Side-chain swaps in a nanobody against a Trichomonas vaginalis nucleoplasmin-like protein

Target, a nucleoplasmin-like domain-containing protein from Trichomonas vaginalis: MSVFRMSVQGGQTVPIEFKSFMMVTISKGILLRRPDPSKQVIITIKYTPLPNQTQPQTSETSDILATFEPGKDEVKIENMYYDTMNPKIVVPEGVEIKFEGNFVASESFIDEDEEENDESTETPEDEEDDEFQDEESEA

Starting nanobody (numbered sequentially, like the target): QVQLVESGGGLVQPGRSLRLSCAASGYSGGFAYMAWYRQAPGKQRELVASILVFNRTDYADSVKGRFTISRDNGKNTVYLQMNSLKPEDTAVYYCNVGVNTYWGQGTQVTVSS

All structures and outcomes below were computed rather than measured, with each variant judged by its predicted interface.

Variant 1. G29Y/G30T replaced two CDR1 glycines in the starting nanobody, the first reference. Gly29 had grazed target Lys19 and Asp83, and the backbone of Gly30 had hydrogen-bonded to Asp83. The variant ranked lower. In a shifted pose, Tyr29 lay against target Ser20 and Thr30 against Met22, while binder Phe31 traded its backbone bond to Asp83 for contact with target Thr84. The added packing apparently did not make up for the lost bonds or glycine flexibility.

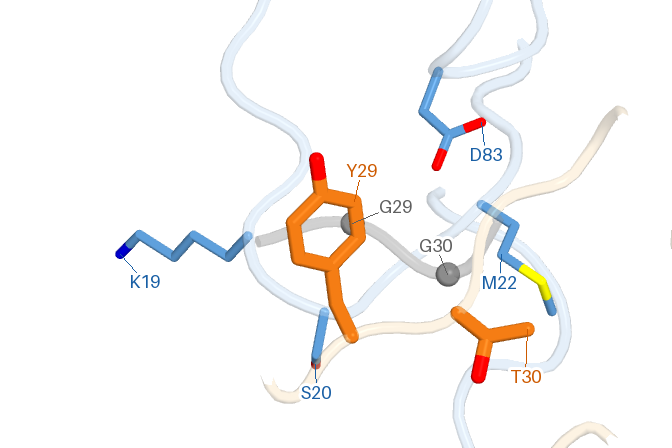
G29Y/G30T near target Lys19, Ser20, Met22 and Asp83, with the old binder laid onto the new pose, old side chains gray, new ones orange and target residues blue. These views use one predicted model apiece and draw its polar contacts as dashes; the discussion ignores those that don't recur across predictions.

Variant 2. Y33I/F54G/N100T changed one residue in each CDR. Tyr33 had rested on target Leu50, Pro51 and Thr84, with a backbone bond to Thr84. Phe54 had contacted target Met23, and Asn100 had bonded to the backbone of target Thr58. The calculation strongly disfavored the variant and gave no reliable placement. Removing two aromatic rings probably cost much nonpolar contact, although the three effects could not be separated.

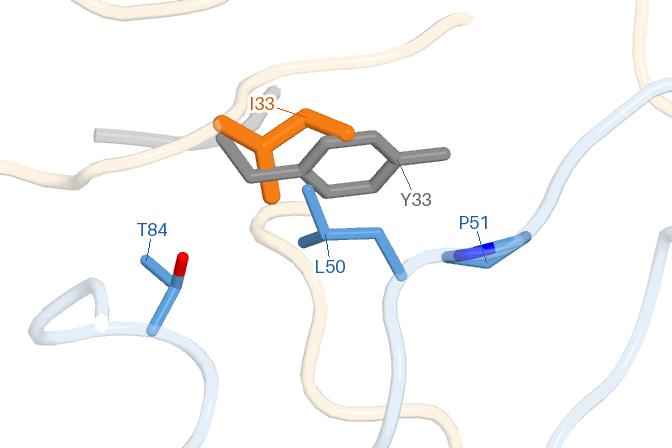
Y33I on the reference pose, beside target Leu50, Pro51 and Thr84.

Variant 3. S28T/V53T introduced threonine into CDR1 and CDR2. Ser28 had brushed target Lys19, and Val53 had lain against target Met22 and Tyr82. This variant ranked higher and became the reference. The pose moved: Thr28 lightly touched Lys19 and Ser20, and Thr53 kept only Met22. Binder Gly30 gained a backbone-to-backbone bond with target Phe21, and binder Phe54 settled on Met22. Threonine keeps valine's branched shape while adding a hydroxyl, and the benefit may have come from reseating the neighboring residues, but neither swap was tested alone.

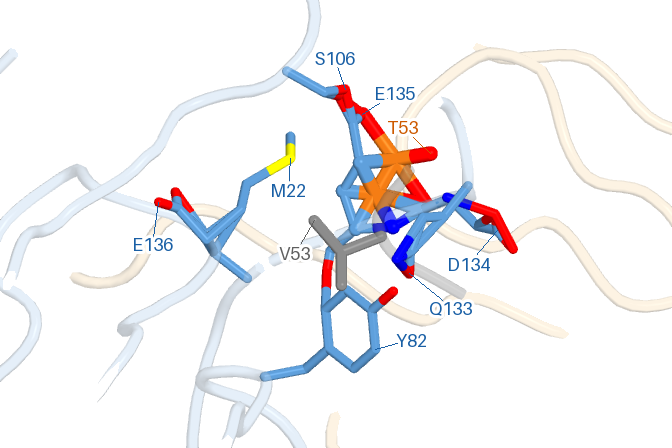
V53T with target Met22, Tyr82, Ser106 and residues Gln133 to Glu136.

Variant 4. N55K/D58R placed two positive charges in CDR2, where Asn55 had made no lasting contact and Asp58 now only grazed target Gln53. The result ranked far lower, and its position on the target was uncertain. The few contacts at stake did not explain this. Although the target is acidic overall, these added positive charges brought no predicted benefit.

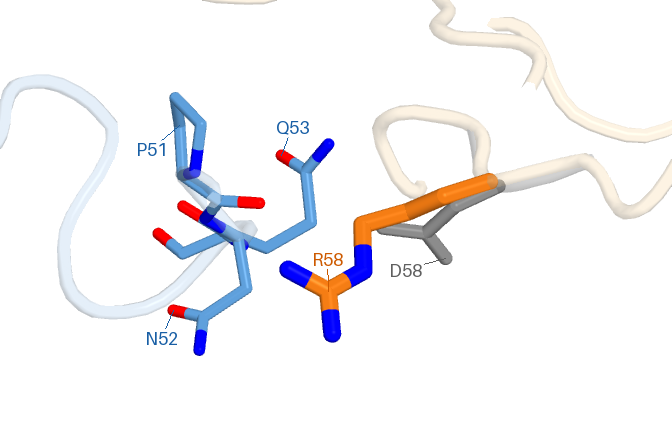
D58R on the reference pose, near target Pro51, Asn52 and Gln53.

Variant 5. L52N/R56H/Y102W altered CDR2 and CDR3. Leu52 had sat against target Leu50 and Tyr82, while Arg56 and Tyr102 had no consistent partners. The variant was strongly disfavored, with no dependable model of the complex. Leu52 was the likeliest source of the loss, since a shorter, polar asparagine would poorly replace its fit against two largely nonpolar side chains.

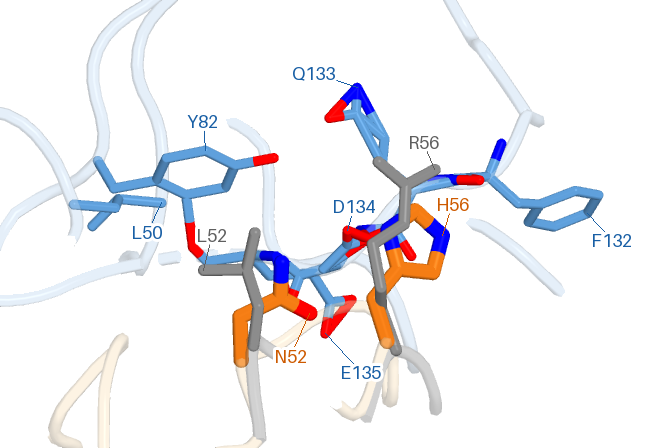
L52N/R56H on the reference pose, with target Leu50, Tyr82 and residues Phe132 to Glu135.

Variant 6. Y27R/G30W changed CDR1. Tyr27 had lightly touched target Asp83 and Thr84, and the Gly30 backbone had bonded to target Phe21 and Asp83. The calculation ranked the pair lower. In the altered pose, Arg27 formed a salt bridge with Asp83, Trp30 covered target Met22, and binder Phe31 met Thr84. However, the backbone bonds from binder residues 30, 31 and 33 were gone. The new contacts evidently did not offset the rearrangement, possibly because tryptophan was too bulky for the loop.

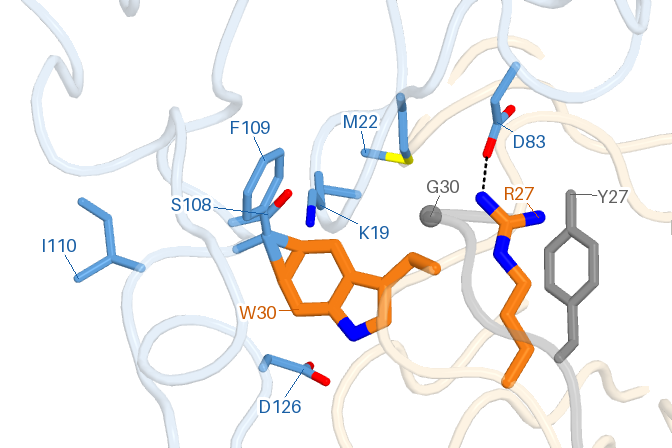
Y27R/G30W with the old binder laid onto the new pose, among target residues including Lys19, Met22, Asp83 and Phe109.

Variant 7. A32S/L52M made two conservative swaps. Ala32 had nestled against target Met22 and Tyr82 while bonding through its backbone to Asp83, and Leu52 had contacted target Leu50 and Tyr82. The variant ranked far lower and could not be placed with confidence. Both positions bordered Tyr82, which suggested a close-fitting patch sensitive to an added hydroxyl, a more flexible chain, or both.

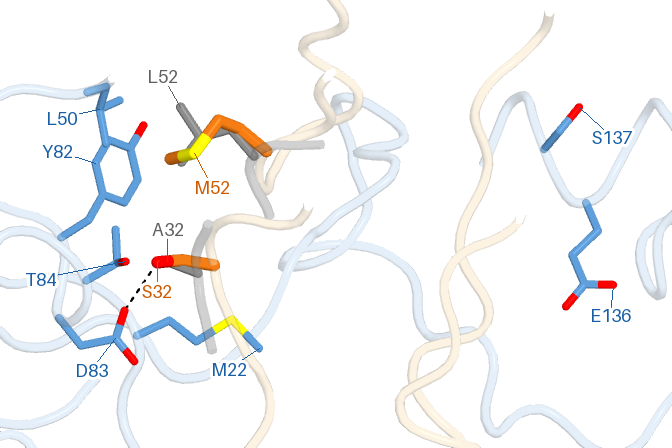
A32S/L52M near target Met22, Leu50, Tyr82, Asp83 and Thr84.

Variant 8. A32Y/D58Q/G98K enlarged a residue in each CDR. Ala32 had contacted target Met22, Tyr82 and Asp83, whereas Asp58 had only brushed target Gln53 and Gly98 target Thr84. This combination was strongly disfavored, and no trustworthy pose emerged. A tyrosine ring probably could not fit the space of alanine's methyl group, and Lys98 may have added crowding.

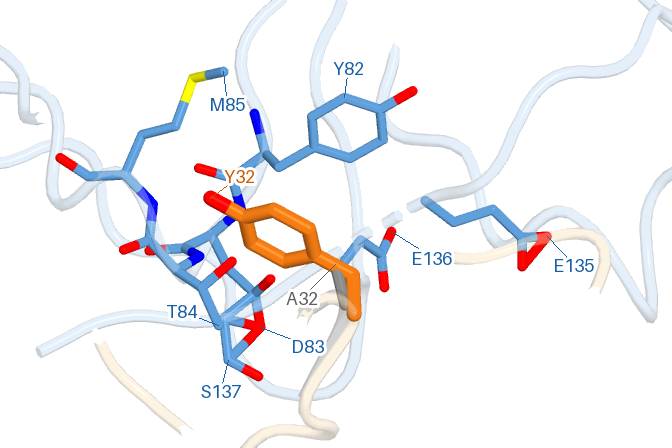
A32Y on the reference pose, beside target Tyr82, Asp83, Thr84 and Met85.

Variant 9. Y27F/L52W/Y59W changed CDR1 and CDR2. Tyr27 had grazed target Asp83 and Thr84, Leu52 had rested on target Leu50 and Tyr82, and Tyr59 had skimmed target Gln53. The ranking fell sharply, and the binding mode was unresolved. Polar, flexible and bulky replacements for Leu52 had now all accompanied large losses. This implied a need for leucine's shape as well as its hydrophobicity, though other swaps were always present.

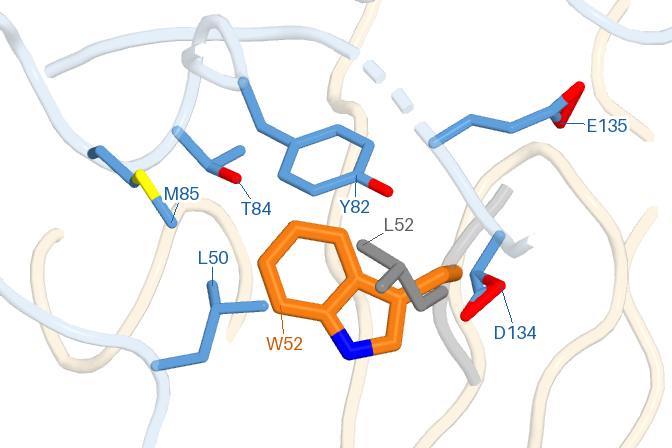
L52W on the reference pose, near target Leu50, Tyr82, Thr84 and Met85.

Variant 10. G29Y/F31Y/T101I altered CDR1 and CDR3. Gly29 had lain loosely along target Lys19, Ser20, Phe21 and Asp83, the Phe31 backbone had bonded to Asp83, and Thr101 had no regular partner. The calculation placed the variant far below the reference. After a shift in pose, Tyr29 leaned on Lys19, but Tyr31 and Ile101 made only glancing contacts. Binder Gly30 lost both its backbone bonds, and the bond from position 31 also disappeared. The larger side chains seemed to displace CDR1 with little in return.

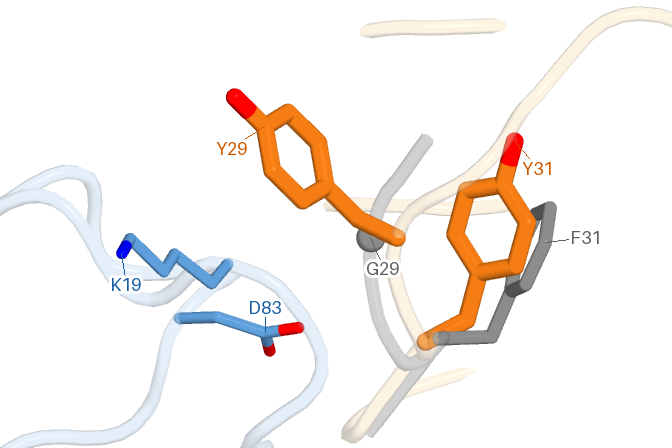
G29Y/F31Y near target Lys19 and Asp83, with the old binder laid onto the new pose.

Variant 11. F31E/Y59F replaced Phe31, whose backbone had bonded to target Asp83, and Tyr59, which had been in marginal contact with target Gln53. It ranked far lower, without a credible placement. Glutamate could have been repelled by Asp83, and losing the phenyl ring may also have unsettled CDR1.

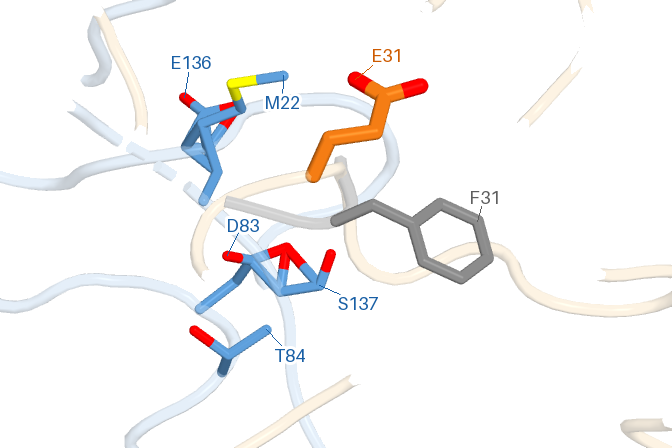
F31E on the reference pose, near target Met22, Asp83 and Thr84.

Variant 12. F31Y/F54I changed two phenylalanines. Phe31 had made its backbone bond to target Asp83, and Phe54 had lain against target Met22 and Glu107. The calculation strongly disfavored the pair. Tyr31 contacted target Thr84, Ile54 moved to target Phe109 and Ile110, and binder Asp58 gained packing and a hydrogen bond with target Gln53. Against this, the backbone bonds from binder residues 30, 31 and 33 to Phe21, Asp83 and Thr84, respectively, were lost. Ring contact with Met22 and the seating of CDR1 may have mattered more than the gains.

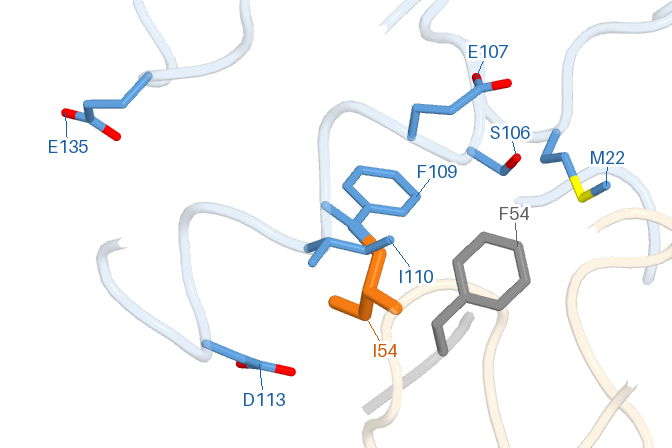
F54I among target residues including Met22, Ser106, Glu107, Phe109 and Ile110.

Variant 13. Y27N/F31L/N100G shortened three side chains. Tyr27 had brushed target Asp83 and Thr84, the Phe31 backbone had bonded to Asp83, and Asn100 had bonded to the backbone of target Thr58. The variant ranked lower. Leu31 kept the Asp83 bond in a shifted pose, but Asn27 and Gly100 had no lasting contacts, and binder Gly30 lost its bond to target Phe21. Contacts had been removed without replacement, which plausibly explained the decline.

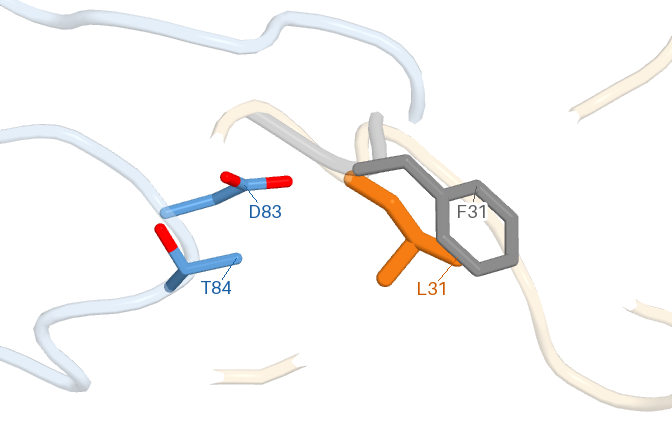
F31L beside target Asp83 and Thr84, with the old binder laid onto the new pose.

Variant 14. Y33Q/N100Y exchanged an aromatic residue for an amide in CDR1 and did the reverse in CDR3. Tyr33 had spanned target Leu50, Pro51 and Thr84, and Asn100 had bonded to the target Thr58 backbone. The outcome was a much lower rank and an ill-defined complex. Like isoleucine earlier, glutamine probably could not supply tyrosine's fit against Leu50 and Pro51, although both variants also changed Asn100.

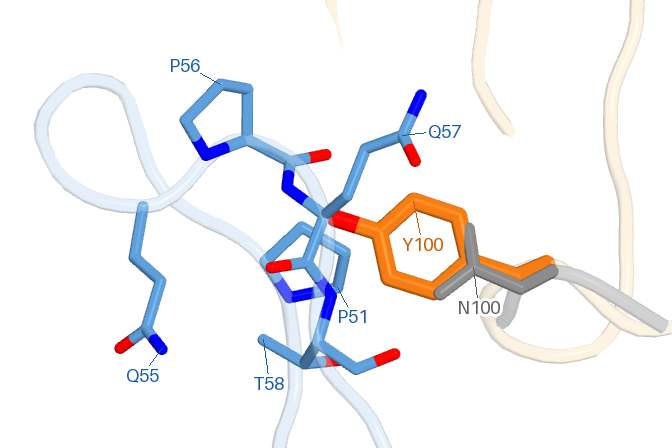
N100Y on the reference pose, near target Pro51 and residues Gln55 to Thr58.

Variant 15. G30T/D58S/G98P changed all three CDRs. The Gly30 backbone had bonded to target Phe21 and Asp83, Asp58 had grazed target Gln53, and Gly98 had grazed target Thr84. The calculation favored this variant, and it became the reference. The pose shifted, with Thr30 on target Met22, Ser58 still brushing Gln53, and Pro98 against target Leu50, Pro51 and Thr84. Binder Phe31 gained Thr84, and binder Val99 left target Thr48 and gained Asn86. The backbone bonds from binder residues 30, 31 and 33 were lost, so these were not indispensable. Proline's compact, rigid ring may have compensated by filling space and stiffening CDR3, but it was not tested alone. G30T had also appeared in the lower-ranked first variant, so its value probably depended on the accompanying swaps.

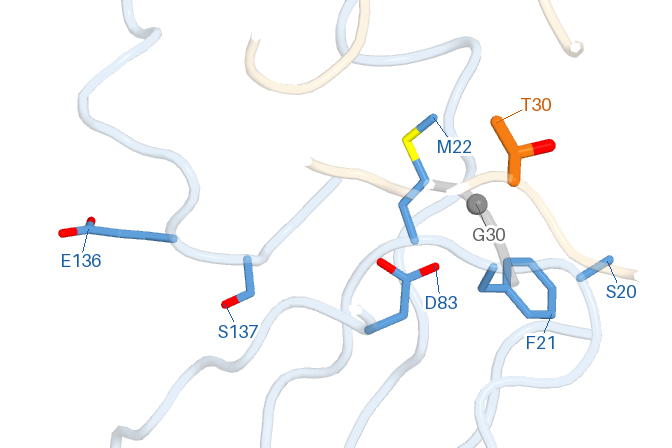
G30T near target Ser20, Phe21, Met22 and Asp83.

Variant 16. G29L/T30I made CDR1 more hydrophobic. Gly29 had lightly touched target Lys19, and Thr30 had rested on target Met22. The pair ranked far lower, and the prediction did not settle on a pose. As with the tyrosine swaps at position 29, a side chain there may have hindered a backbone shape that glycine allowed.

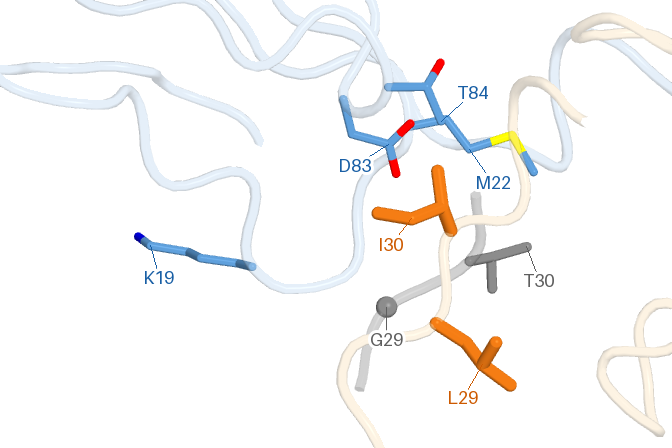
G29L/T30I on the reference pose, near target Lys19, Met22, Asp83 and Thr84.

Variant 17. G29K/A32G added one CDR1 side chain and removed another. Gly29 had skimmed target Lys19, while Ala32 had contacted target Met22 and Tyr82 and bonded to Asp83. The variant was strongly disfavored and lacked a reliable orientation. Lys29 would have put like charges together, and Gly32 removed a well-placed methyl group. With the serine and tyrosine results, this suggested that alanine was closely matched to its site.

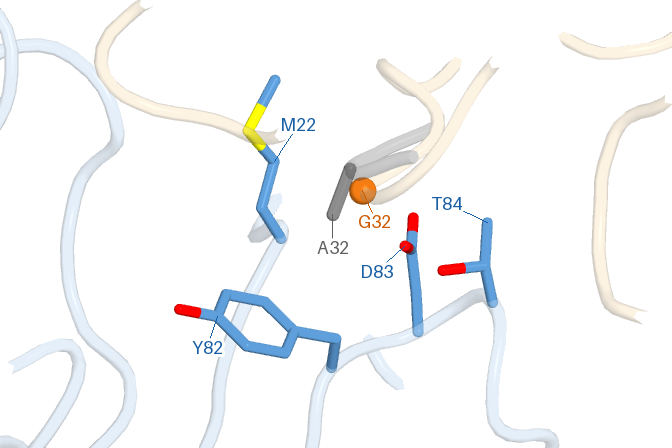
A32G on the reference pose, beside target Met22, Tyr82, Asp83 and Thr84.

Variant 18. F31I/Y33F/R56F altered CDR1 and CDR2. Phe31 had lain on target Thr84, and Arg56 had brushed target Tyr82. Tyr33 had contacted target Leu50, Pro51 and Thr84 and now also bonded to the Pro51 backbone. The calculation ranked the variant far lower and could not position it reliably. Phenylalanine kept the ring at position 33 but lacked the hydroxyl for that bond, one possible cause alongside the other two swaps.

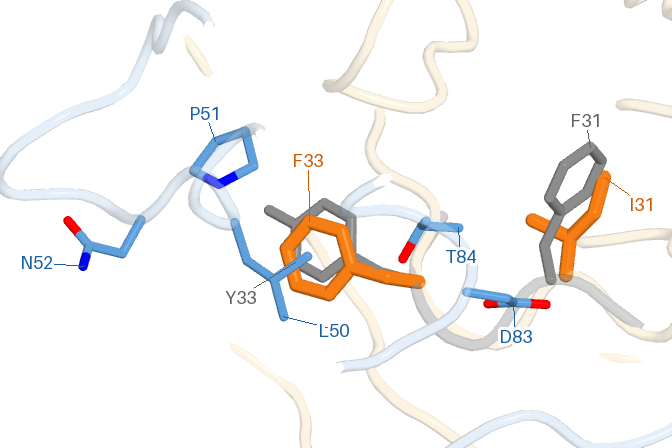
F31I/Y33F on the reference pose, near target Leu50, Pro51, Asn52, Asp83 and Thr84.

The best design overall was variant 15, which carried S28T/G30T/V53T/D58S/G98P. It ranked far higher than the starting nanobody, and its interface was predicted with confidence.

Final sequence: QVQLVESGGGLVQPGRSLRLSCAASGYTGTFAYMAWYRQAPGKQRELVASILTFNRTSYADSVKGRFTISRDNGKNTVYLQMNSLKPEDTAVYYCNVPVNTYWGQGTQVTVSS

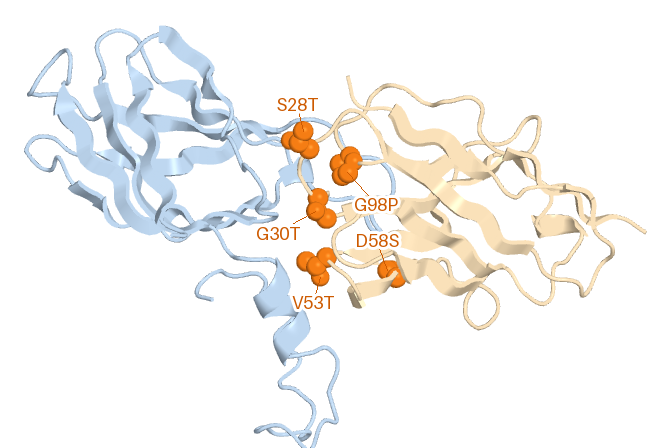
The final complex, with the target pale blue, the binder pale orange and the side chains that differ from the start as orange spheres.

The predictions favored a binder that covered two neighboring target patches with closely fitting, mostly uncharged side chains. Around target Met22 and Tyr82, they favored a small alanine at binder position 32, leucine at 52, threonines at 30 and 53, and an aromatic ring at 54. Around target Leu50, Pro51 and Thr84, they favored tyrosine at 33, phenylalanine at 31 and a compact proline at 98, flanked by Val97 and Val99. Binder Tyr27 and the Ala32 backbone supplied hydrogen bonds to target Asp83. Framework residues Tyr37 and Leu47, which were never varied, held the target loop from Pro51 to Pro56.

The calculation disfavored variants that added a side chain at binder position 29, replaced Phe31, Ala32, Tyr33, Leu52 or Phe54, or put a longer residue at 58. Added charges, including a modelled salt bridge to Asp83, never accompanied an improvement. Because every variant combined swaps, these single-position preferences remain inferences.